# An antibody Fv against guanylate kinase

An aspartate on a target helix sits at the center of this site, where the starting antibody meets it with tryptophan, phenylalanine and lysine side chains. The target is guanylate kinase from Candidatus Liberibacter solanacearum. Nothing here is tested at the bench: every structure and every change in binding is a model's prediction.

Target sequence: MSHIFVLMGKAGVGKTSIAKRVVEESYNLTYPLGTTTRKPRRDEKDGVDYRFISLKRFKEWDKQGRFIETTVYRNEHYGLLKQDILELMDKEFDVLTILTPDGLDVFKKRFGKKVTSIFITPPSEKRVKSEEDISETTGKPNPR

Starting Fv: VH: EVQLVESGGGLVQPGGSLRLSCAASGYDFGDSFINWVRQAPGKGLEWMGWIFTGDGIAIYADSVKGRFTFSLDTSKSTAYLQMNSLRAEDTAVYYCARKDLGSFREYWGQGTLVTVSS VL: DIQMTQSPSSLSASVGDRVTITCKASQNVRNFLAWYQQKPGKAPKALIYSASSLQSGVPYRFSGSGSGTDFTLTISSLQPEDFATYYCQQYLYLPKTFGQGTKVEIK

Here is the predicted structure of the unmutated complex.
Amino acid sequence: MSHIFVLMGKAGVGKTSIAKRVVEESYNLTYPLGTTTRKPRRDEKDGVDYRFISLKRFKEWDKQGRFIETTVYRNEHYGLLKQDILELMDKEFDVLTILTPDGLDVFKKRFGKKVTSIFITPPSEKRVKSEEDISETTGKPNPR
Amino acid sequence: EVQLVESGGGLVQPGGSLRLSCAASGYDFGDSFINWVRQAPGKGLEWMGWIFTGDGIAIYADSVKGRFTFSLDTSKSTAYLQMNSLRAEDTAVYYCARKDLGSFREYWGQGTLVTVSS
Amino acid sequence: DIQMTQSPSSLSASVGDRVTITCKASQNVRNFLAWYQQKPGKAPKALIYSASSLQSGVPYRFSGSGSGTDFTLTISSLQPEDFATYYCQQYLYLPKTFGQGTKVEIK
């Protein structure tokens, strides 16, 4: 049975690093592909790191209700397409994602009992200061 | 128990159109994937895509993309396959198959024959 | 597209025989492999999912094994109702693809 696991915790607790290792070491767990309006970085590939689309297309898809969650980060849009989640669930993957509290509420309303939140508690406060960890709230499911 | 019944098959000329139905009986749709699969006479199975009954999102195999459209009437617990610009190679038995969200259990209809011939 | 190749294309066997059918994927599909049985004039019936997991109500004489690219369906003691065509299907990548089928006939 497919489940959706949502990592929660303070910024800088290492959610992205933990998610990457859990997915690498798990049999049936994967990240959904995120969709973004920012341009790919030199080492990023479309369809692997993100689905990279224009702002015009992002707004068009948003108006059509294709996204289950969207956010804005540094003036770029990020979203999770319902289609990308459904394709994973059709295959019976378990899905691991990082969401805001508002995003978690959307997922719980949509998927109900299939959603489990997992809280990550830091071993100490020093790890909360990482700027990389702060960006984890942008819904970037492929942290390569 | 969920039962699926396909209907709407028949003889059609090349270039024609046909709409198939896949009706669920005994239960309403749930959140489920309705897959369309076809089988040419004496041949193997070809997956054509699916439609998700919760919101109507559909995925198509390239072989049918653009010519075939999946749709739903949730009030009738029925999925539809609209086929346009039919060709002789579309001659097949067409099946619908239901897989509920979060389950590996599958329910198949008995199939309906479409023959494309002049 | 992922090509699925079954062997043999057909076989003849007697009731009580052990029957083995193989399926080879053109790329690694992990354990995302299903097996189907189809009798003449009937819809396919799902037998195995996740390479080795038996569908509910399927007799224990059916078993599946393998992962990656090489998979096997085994019928430990063939019964009269098992004469059918068997298909493997990978479902890791879209489009989902079936093998060409293996026809099991009575000797």
């Amino acid at each position: 049975m497919s489940h959706i696991f949502v990592l929660m915790g303070k910024a800088g607790v290492g959610k992205t690093s933990i998610a990457k290792r859990v997915v690498e070491e798990s049999y049936n767990l994967t990240y959904p592909l995120g969709t973004t309006t920012r341009k790919p970085r030199r080492d990023e590939k479309d369809g692997v790191d993100y689905r990279f689309i224009s702002l015009k297309r992002f707004k068009e898809w948003d108006k059509q209700g294709r996204f289950i969650e969207t956010t804005v980060y540094r003036n770029e849009h990020y979203g999770l397409l319902k289609q990308d989640i459904l394709e994973l669930m059709d295959k019976e993957f378990d899905v691991l994602t990082i969401l805001t509290p508002d995003g978690l509420d959307v997922f719980k309303k949509r998927f109900g009992k299939k959603v489990t939140s997992i809280f990550i508690t830091p071993p100490s406060e020093k790890r909360v200061k990482s700027e990389e960890d702060i960006s984890e709230t942008t819904g970037k499911p492929n942290p390569r | 128990e969920v039962q699926l019944v396909e209907s709407g098959g028949g003889l059609v000329q090349p270039g024609g159109s046909l709409r198939l139905s896949c009706a669920a009986s005994g239960y309403d749709f749930g959140d489920s994937f309705i897959n369309w699969v076809r089988q040419a006479p004496g041949k193997g199975l070809e997956w054509m895509g699916w439609i998700f009954t919760g919101d109507g999102i559909a995925i198509y195999a390239d072989s049918v993309k653009g010519r075939f459209t999946f749709s739903l009437d949730t009030s009738k617990s029925t999925a539809y396959l609209q086929m346009n610009s039919l060709r002789a190679e579309d001659t097949a038995v067409y099946y619908c198959a239901r897989k509920d969200l979060g389950s590996f259990r599958e329910y198949w209809g008995q199939g309906t024959l479409v023959t494309v011939s002049s | 597209d992922i090509q699925m190749t079954q062997s043999p294309s057909s076989l003849s066997a007697s009731v009580g025989d052990r029957v083995t059918i193989t399926c080879k994927a053109s790329q690694n599909v992990r354990n995302f492999l299903a097996w189907y049985q189809q009798k003449p004039g009937k819809a396919p019936k799902a037998l195995i999912y996740s390479a080795s997991s038996l569908q509910s109500g399927v007799p224990y004489r059916f078993s599946g094994s393998g992962s990656g690219t090489d998979f096997t369906l085994t019928i430990s003691s063939l019964q009269p109702e098992d004469f059918a065509t068997y298909y493997c299907q990978q479902y890791l990548y879209l489009p989902k693809t079936f093998g060409q089928g293996t026809k099991v006939e009575i000797k």

Numbering runs sequentially along each chain. Antibody residues carry the prefix VH or VL, and unprefixed residues, such as that aspartate, D90, belong to the target. Each trial is compared with the parent, the best design up to that point.

## Trial 1

VL R30E with VL L92V is computed to be strongly unfavorable. In the parent, VL R30 hydrogen-bonds to the Y27 backbone, while VL L92 rests on F93 and bonds to K91 through its own backbone. The mutant has no reliable pose. Glutamate cannot donate a hydrogen bond as arginine does, and valine has less reach than leucine, so either could be responsible.

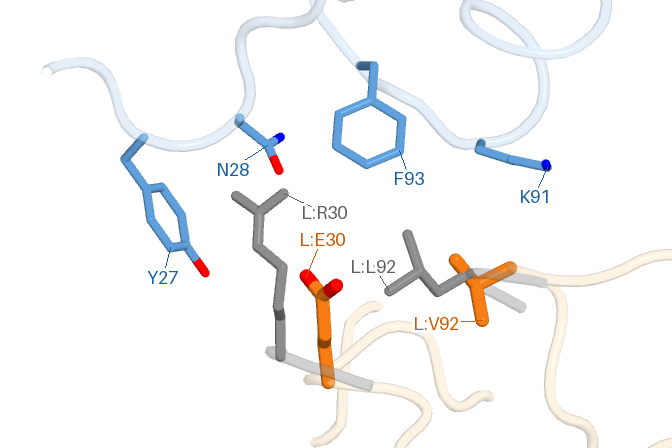
VL R30E and VL L92V near Y27, K91 and F93, with old side chains gray, new ones orange and target residues blue. Here and below, any dashes link polar atoms that lie close in one sampled model; some don't hold up in repeat predictions, and the text doesn't count them.

## Trial 2

VH I59M and VL L92N together are predicted to impair binding. VH M59 keeps the isoleucine's contact with Q83 but loses E87. VL N92 adds a hydrogen bond to K91 and leaves F93, while VH K99 gains a salt bridge to D90. The new polar contacts apparently do not repay the lost packing.

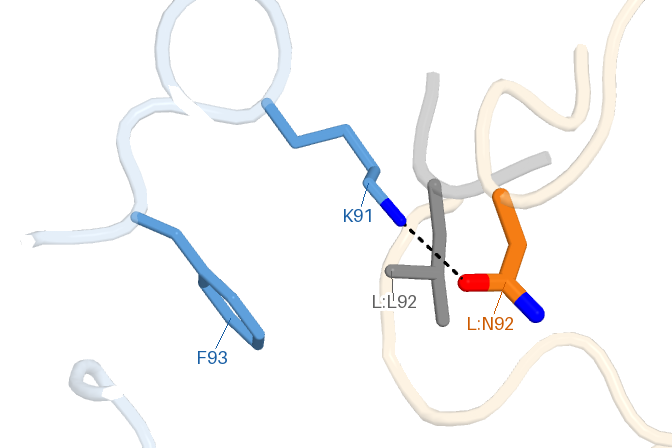
VL L92N beside K91 and F93.

## Trial 3

With VH K99R and VH S103R, the design is far inferior by the score. In CDR-H3 of the parent, VH K99 bonds to the D90 backbone and pairs with E92, which also bonds to the backbone of VH S103. The mutant cannot be placed with confidence. Arginine suits this acidic patch in charge, but the added bulk may crowd the loop.

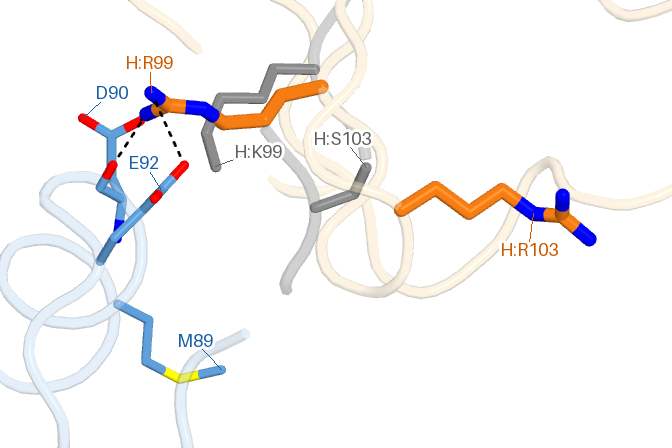
VH K99R and VH S103R near M89, D90 and E92.

## Trial 4

The pair VH I57Y and VH L101D is expected to hurt. VH Y57 covers K82, Q83 and L86 as isoleucine does. VH D101 trades the leucine's packing on M89 and K114 for contact with M1 and a salt bridge to K114, but lies close to the like-charged E92. VH K99 loses its bonds to D90 and E92, and VH S103 its bond to E92. Repulsion from the aspartate plausibly unsettles CDR-H3, though the tyrosine may contribute.

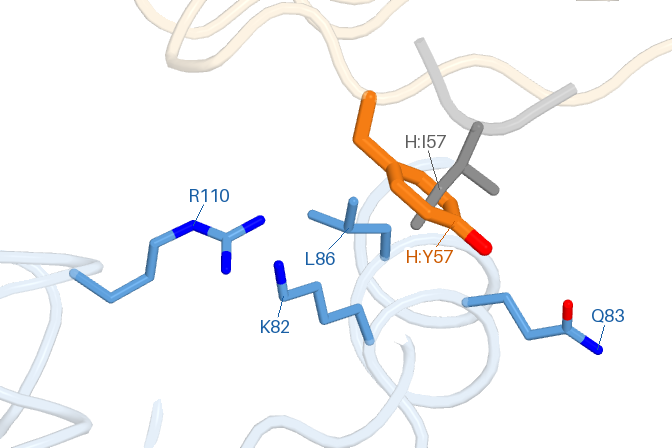
VH I57Y beside K82, Q83, L86 and R110.

## Trial 5

Combining VH F52Y with VL F32Y gives a design predicted to bind much more weakly. The parent's VH F52 lies against L86, and VL F32 against K91 and F93. Each ring gains only a hydroxyl, yet no dependable pose emerges. Burying a polar group could be costly, but the contacts do not explain so large an effect.

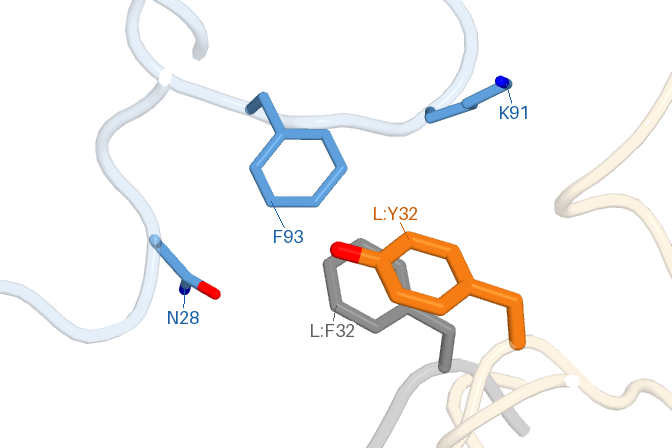
VL F32Y near N28, K91 and F93.

## Trial 6

VL F32E with VL S50R is predicted to improve binding, and both mutations carry forward. VL E32 keeps contact with F93 but gives up K91. Whereas VL S50 has no stable contact, the longer arginine reaches N28 and hydrogen-bonds to the E92 backbone.

CDR-H3 adjusts too: VH K99 pairs with D90, VH G102 bonds to S2 backbone to backbone, and VH F104 meets M1. The links from VH S103 to E92 and VL L94 to E87 disappear. The arginine is the likelier source of the gain, although it is not tested alone.

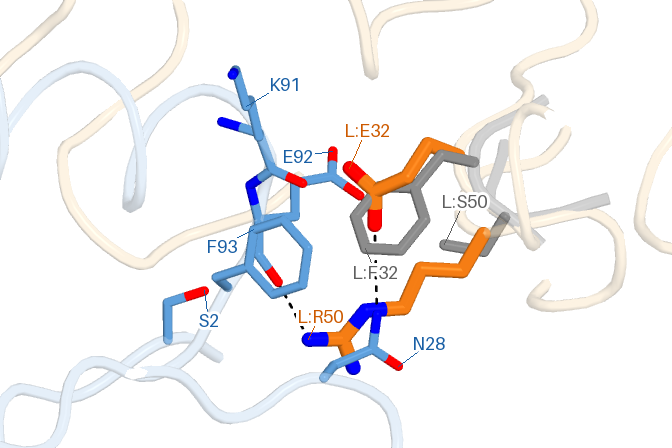
VL F32E and VL S50R among S2, N28, K91, E92 and F93.

## Trial 7

VH W50M plus VH L101D is expected to hurt badly. VH W50 spans L86, E87 and D90 and hydrogen-bonds to D90, while VH L101 now lies against M89, F111 and K114. The mutant's pose is uncertain. Methionine lacks the indole's broad face and its donor, and aspartate puts charge on a largely nonpolar patch. The drop exceeds that in trial 4, hinting at a cost for losing the tryptophan, though the parents differ.

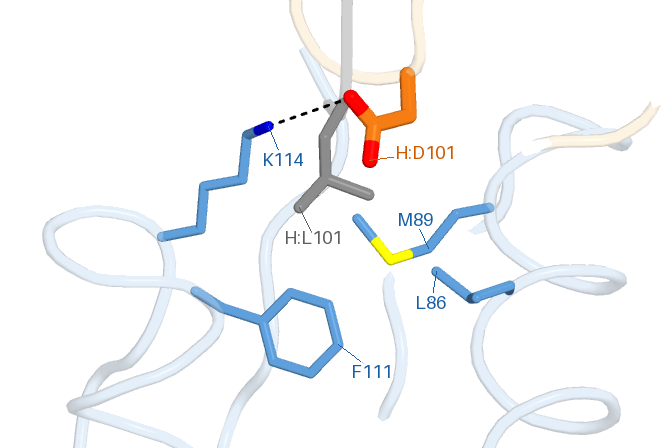
VH L101D near L86, M89, F111 and K114.

## Trial 8

For VH F33W with VH G102I, the change is computed to be highly unfavorable. VH F33 sits on L86, M89 and D90, but its replacement lands on Q83 and E87. VH I102 touches M1 and K114 and forfeits the glycine's backbone bond to S2. VH W50 loses L86 and its hydrogen bond to D90. The added bulk seems to push VH out of register with the helix.

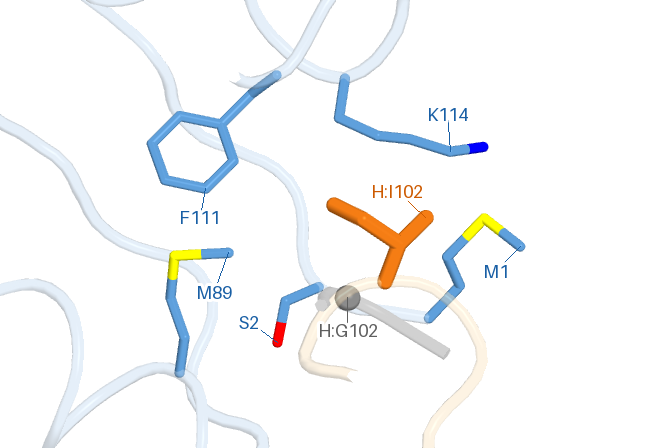
VH G102I near M1, S2, M89, F111 and K114.

## Trial 9

The design carrying VH I59L and VL E32R is superior by the score and becomes the parent. VH L59 preserves the packing on Q83 and E87. VL R32 keeps F93 and adds hydrogen bonds to N28 and the backbone of K91 and E92. Arginine can donate to backbone carbonyls where glutamate cannot, which probably outweighs the bonds lost from VH G102 to S2 and VL N31 to N28.

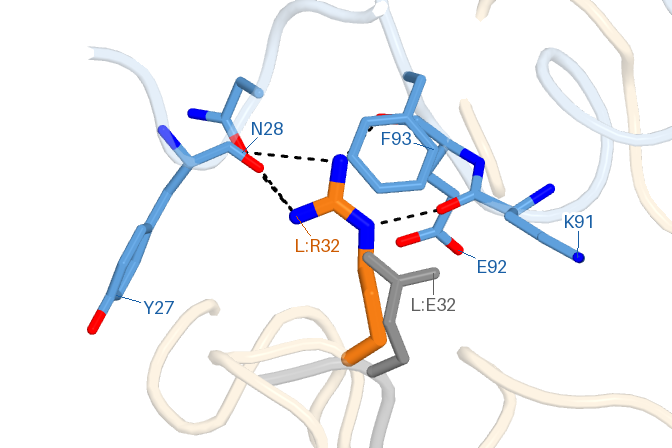
VL E32R among Y27, N28, K91, E92 and F93.

## Trial 10

With VH D55E and VH L101F, the Fv is predicted to bind more tightly, and both are kept. The longer VH E55 retains the salt bridge to R110 and also lies against K82. In this parent VH L101 touches only M89, whereas phenylalanine spreads across L86, M89, F111 and K114, likely filling the nonpolar patch better. VH G102 regains its bond to S2 and VL Y49 meets E92, while VH F104 leaves S2.

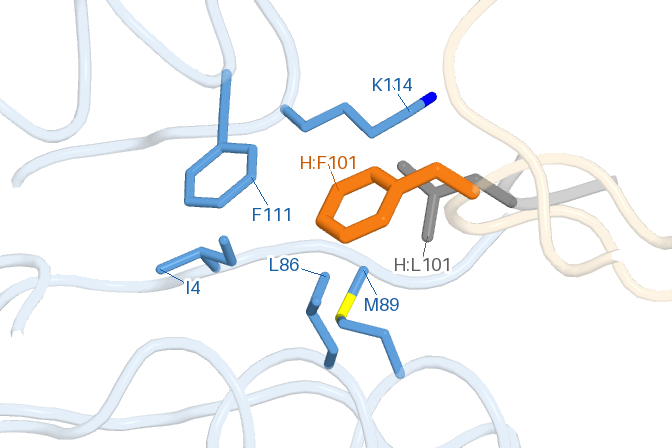
VH L101F beside I4, L86, M89, F111 and K114.

## Trial 11

VH L59K with VL R32Q is computed to be unfavorable. VH K59 forms a salt bridge with E87 but leaves Q83. VL Q32 packs against K91 and F93 and keeps the K91 backbone bond, yet loses the arginine's bonds to N28 and E92. VH F101 also slips off L86. The new salt bridge seems too little to offset these losses.

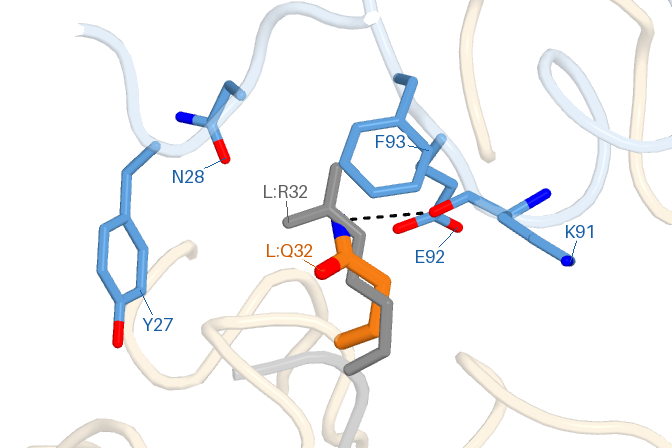
VL R32Q near Y27, N28, K91, E92 and F93.

## Trial 12

In CDR-L3, VL Y91T and VL L92Y are together predicted to impair binding. The parent's VL Y91 lies along K91 and E92 and hydrogen-bonds to E92, while threonine only grazes K91. VL Y92 keeps the leucine's contacts, so the shortened neighbor is the likelier cause. VL R32 takes over the Y27 backbone bond from VL R30, and VH F101 and VH F104 lose L86 and M1, respectively.

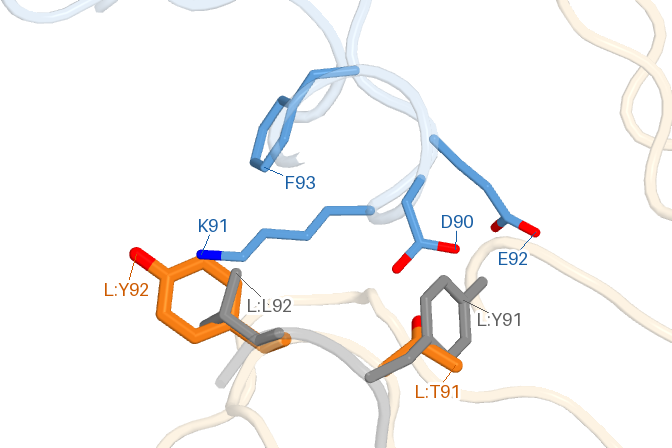
VL Y91T and VL L92Y beside D90, K91, E92 and F93.

## Trial 13

VH E55D and VL R50S, both returns to starting residues, leave the design far inferior by the score. VH D55 loses K82 and the salt bridge, now only brushing L86 and R110. VL S50 hydrogen-bonds to E92 but gives up N28 and the arginine's bond to the E92 backbone, and VL Y49 leaves E92. Reach appears to matter, though the two effects cannot be separated.

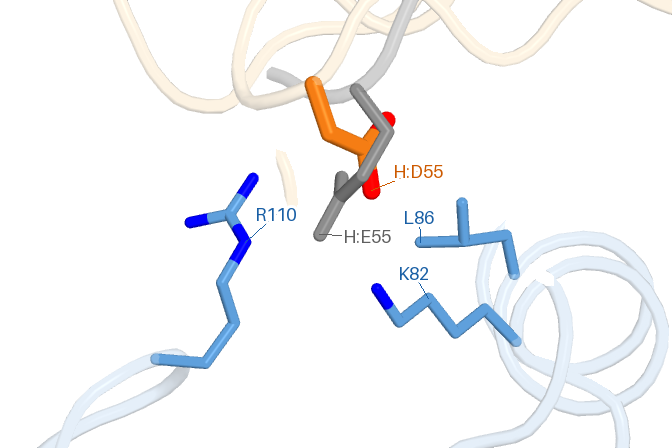
VH E55D near K82, L86 and R110.

## Trial 14

VH D31H paired with VH F33W is expected to hurt. VH H31 replaces the aspartate's salt bridge to R110 with hydrogen bonds to that residue, including its backbone. This time VH W33 stays on L86, M89 and D90, so tryptophan alone need not cause the shift seen in trial 8. Losing the charge pair may explain the decline, although a cost from the larger ring remains possible.

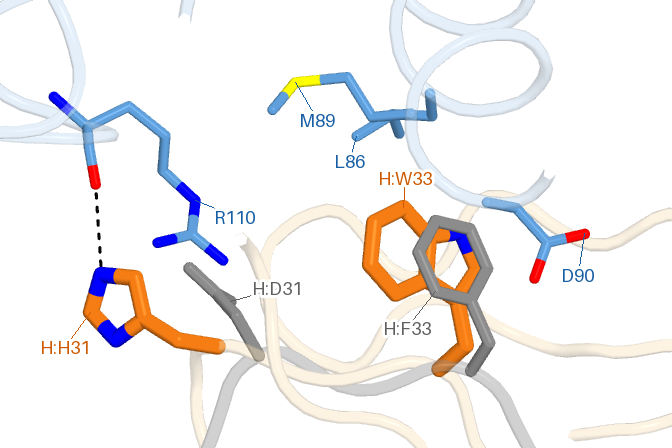
VH D31H and VH F33W beside L86, M89, D90 and R110.

## The final design

The best design comes from trial 10 and differs from the start by VH D55E, VH I59L, VH L101F, VL F32R and VL S50R. It is predicted to bind far more tightly than the starting Fv, with a confidently modelled interface.

Final Fv: VH: EVQLVESGGGLVQPGGSLRLSCAASGYDFGDSFINWVRQAPGKGLEWMGWIFTGEGIALYADSVKGRFTFSLDTSKSTAYLQMNSLRAEDTAVYYCARKDFGSFREYWGQGTLVTVSS VL: DIQMTQSPSSLSASVGDRVTITCKASQNVRNRLAWYQQKPGKAPKALIYRASSLQSGVPYRFSGSGSGTDFTLTISSLQPEDFATYYCQQYLYLPKTFGQGTKVEIK

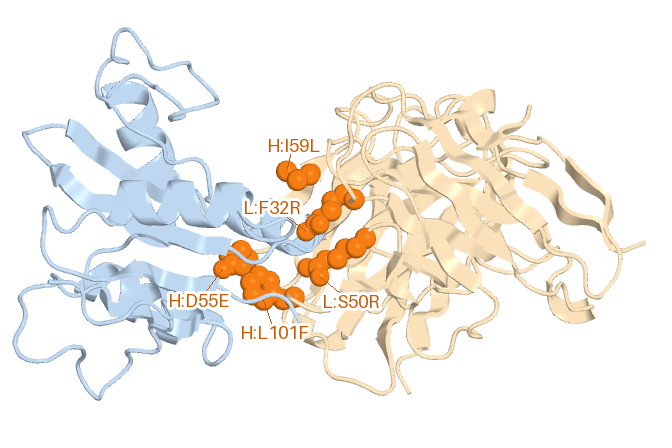
The whole final complex, with the target pale blue, the binder pale orange and side chains that differ from the start as orange spheres.

## What the target wants

The predictions favor nonpolar cover for the helix from K82 to D90: aromatic rings at VH F33, VH W50 and VH F52, and aliphatic side chains at VH I57 and VH L59. VH F101 extends that cover to F111 and K114. The acidic D90 is met by VH K99, VL K96 and the hydrogen bond from VH W50, while R110 pairs with the acids VH D31 and VH E55.

Along the loops, the predictions favor long hydrogen-bond donors. VL R30, VL R32 and VL R50 between them reach N28 and the backbone of Y27, K91 and E92. VL Y91 supplies a ring and a hydrogen bond at E92, and VL L92 covers F93.

Since mutations are tested in pairs, the warnings are tentative. The predictions disfavor an acid in place of VH F101, added bulk at VH K99, VH G102 or VH S103, shorter side chains at VH E55, VL R50 or VL Y91, and trading established packing for a new polar contact.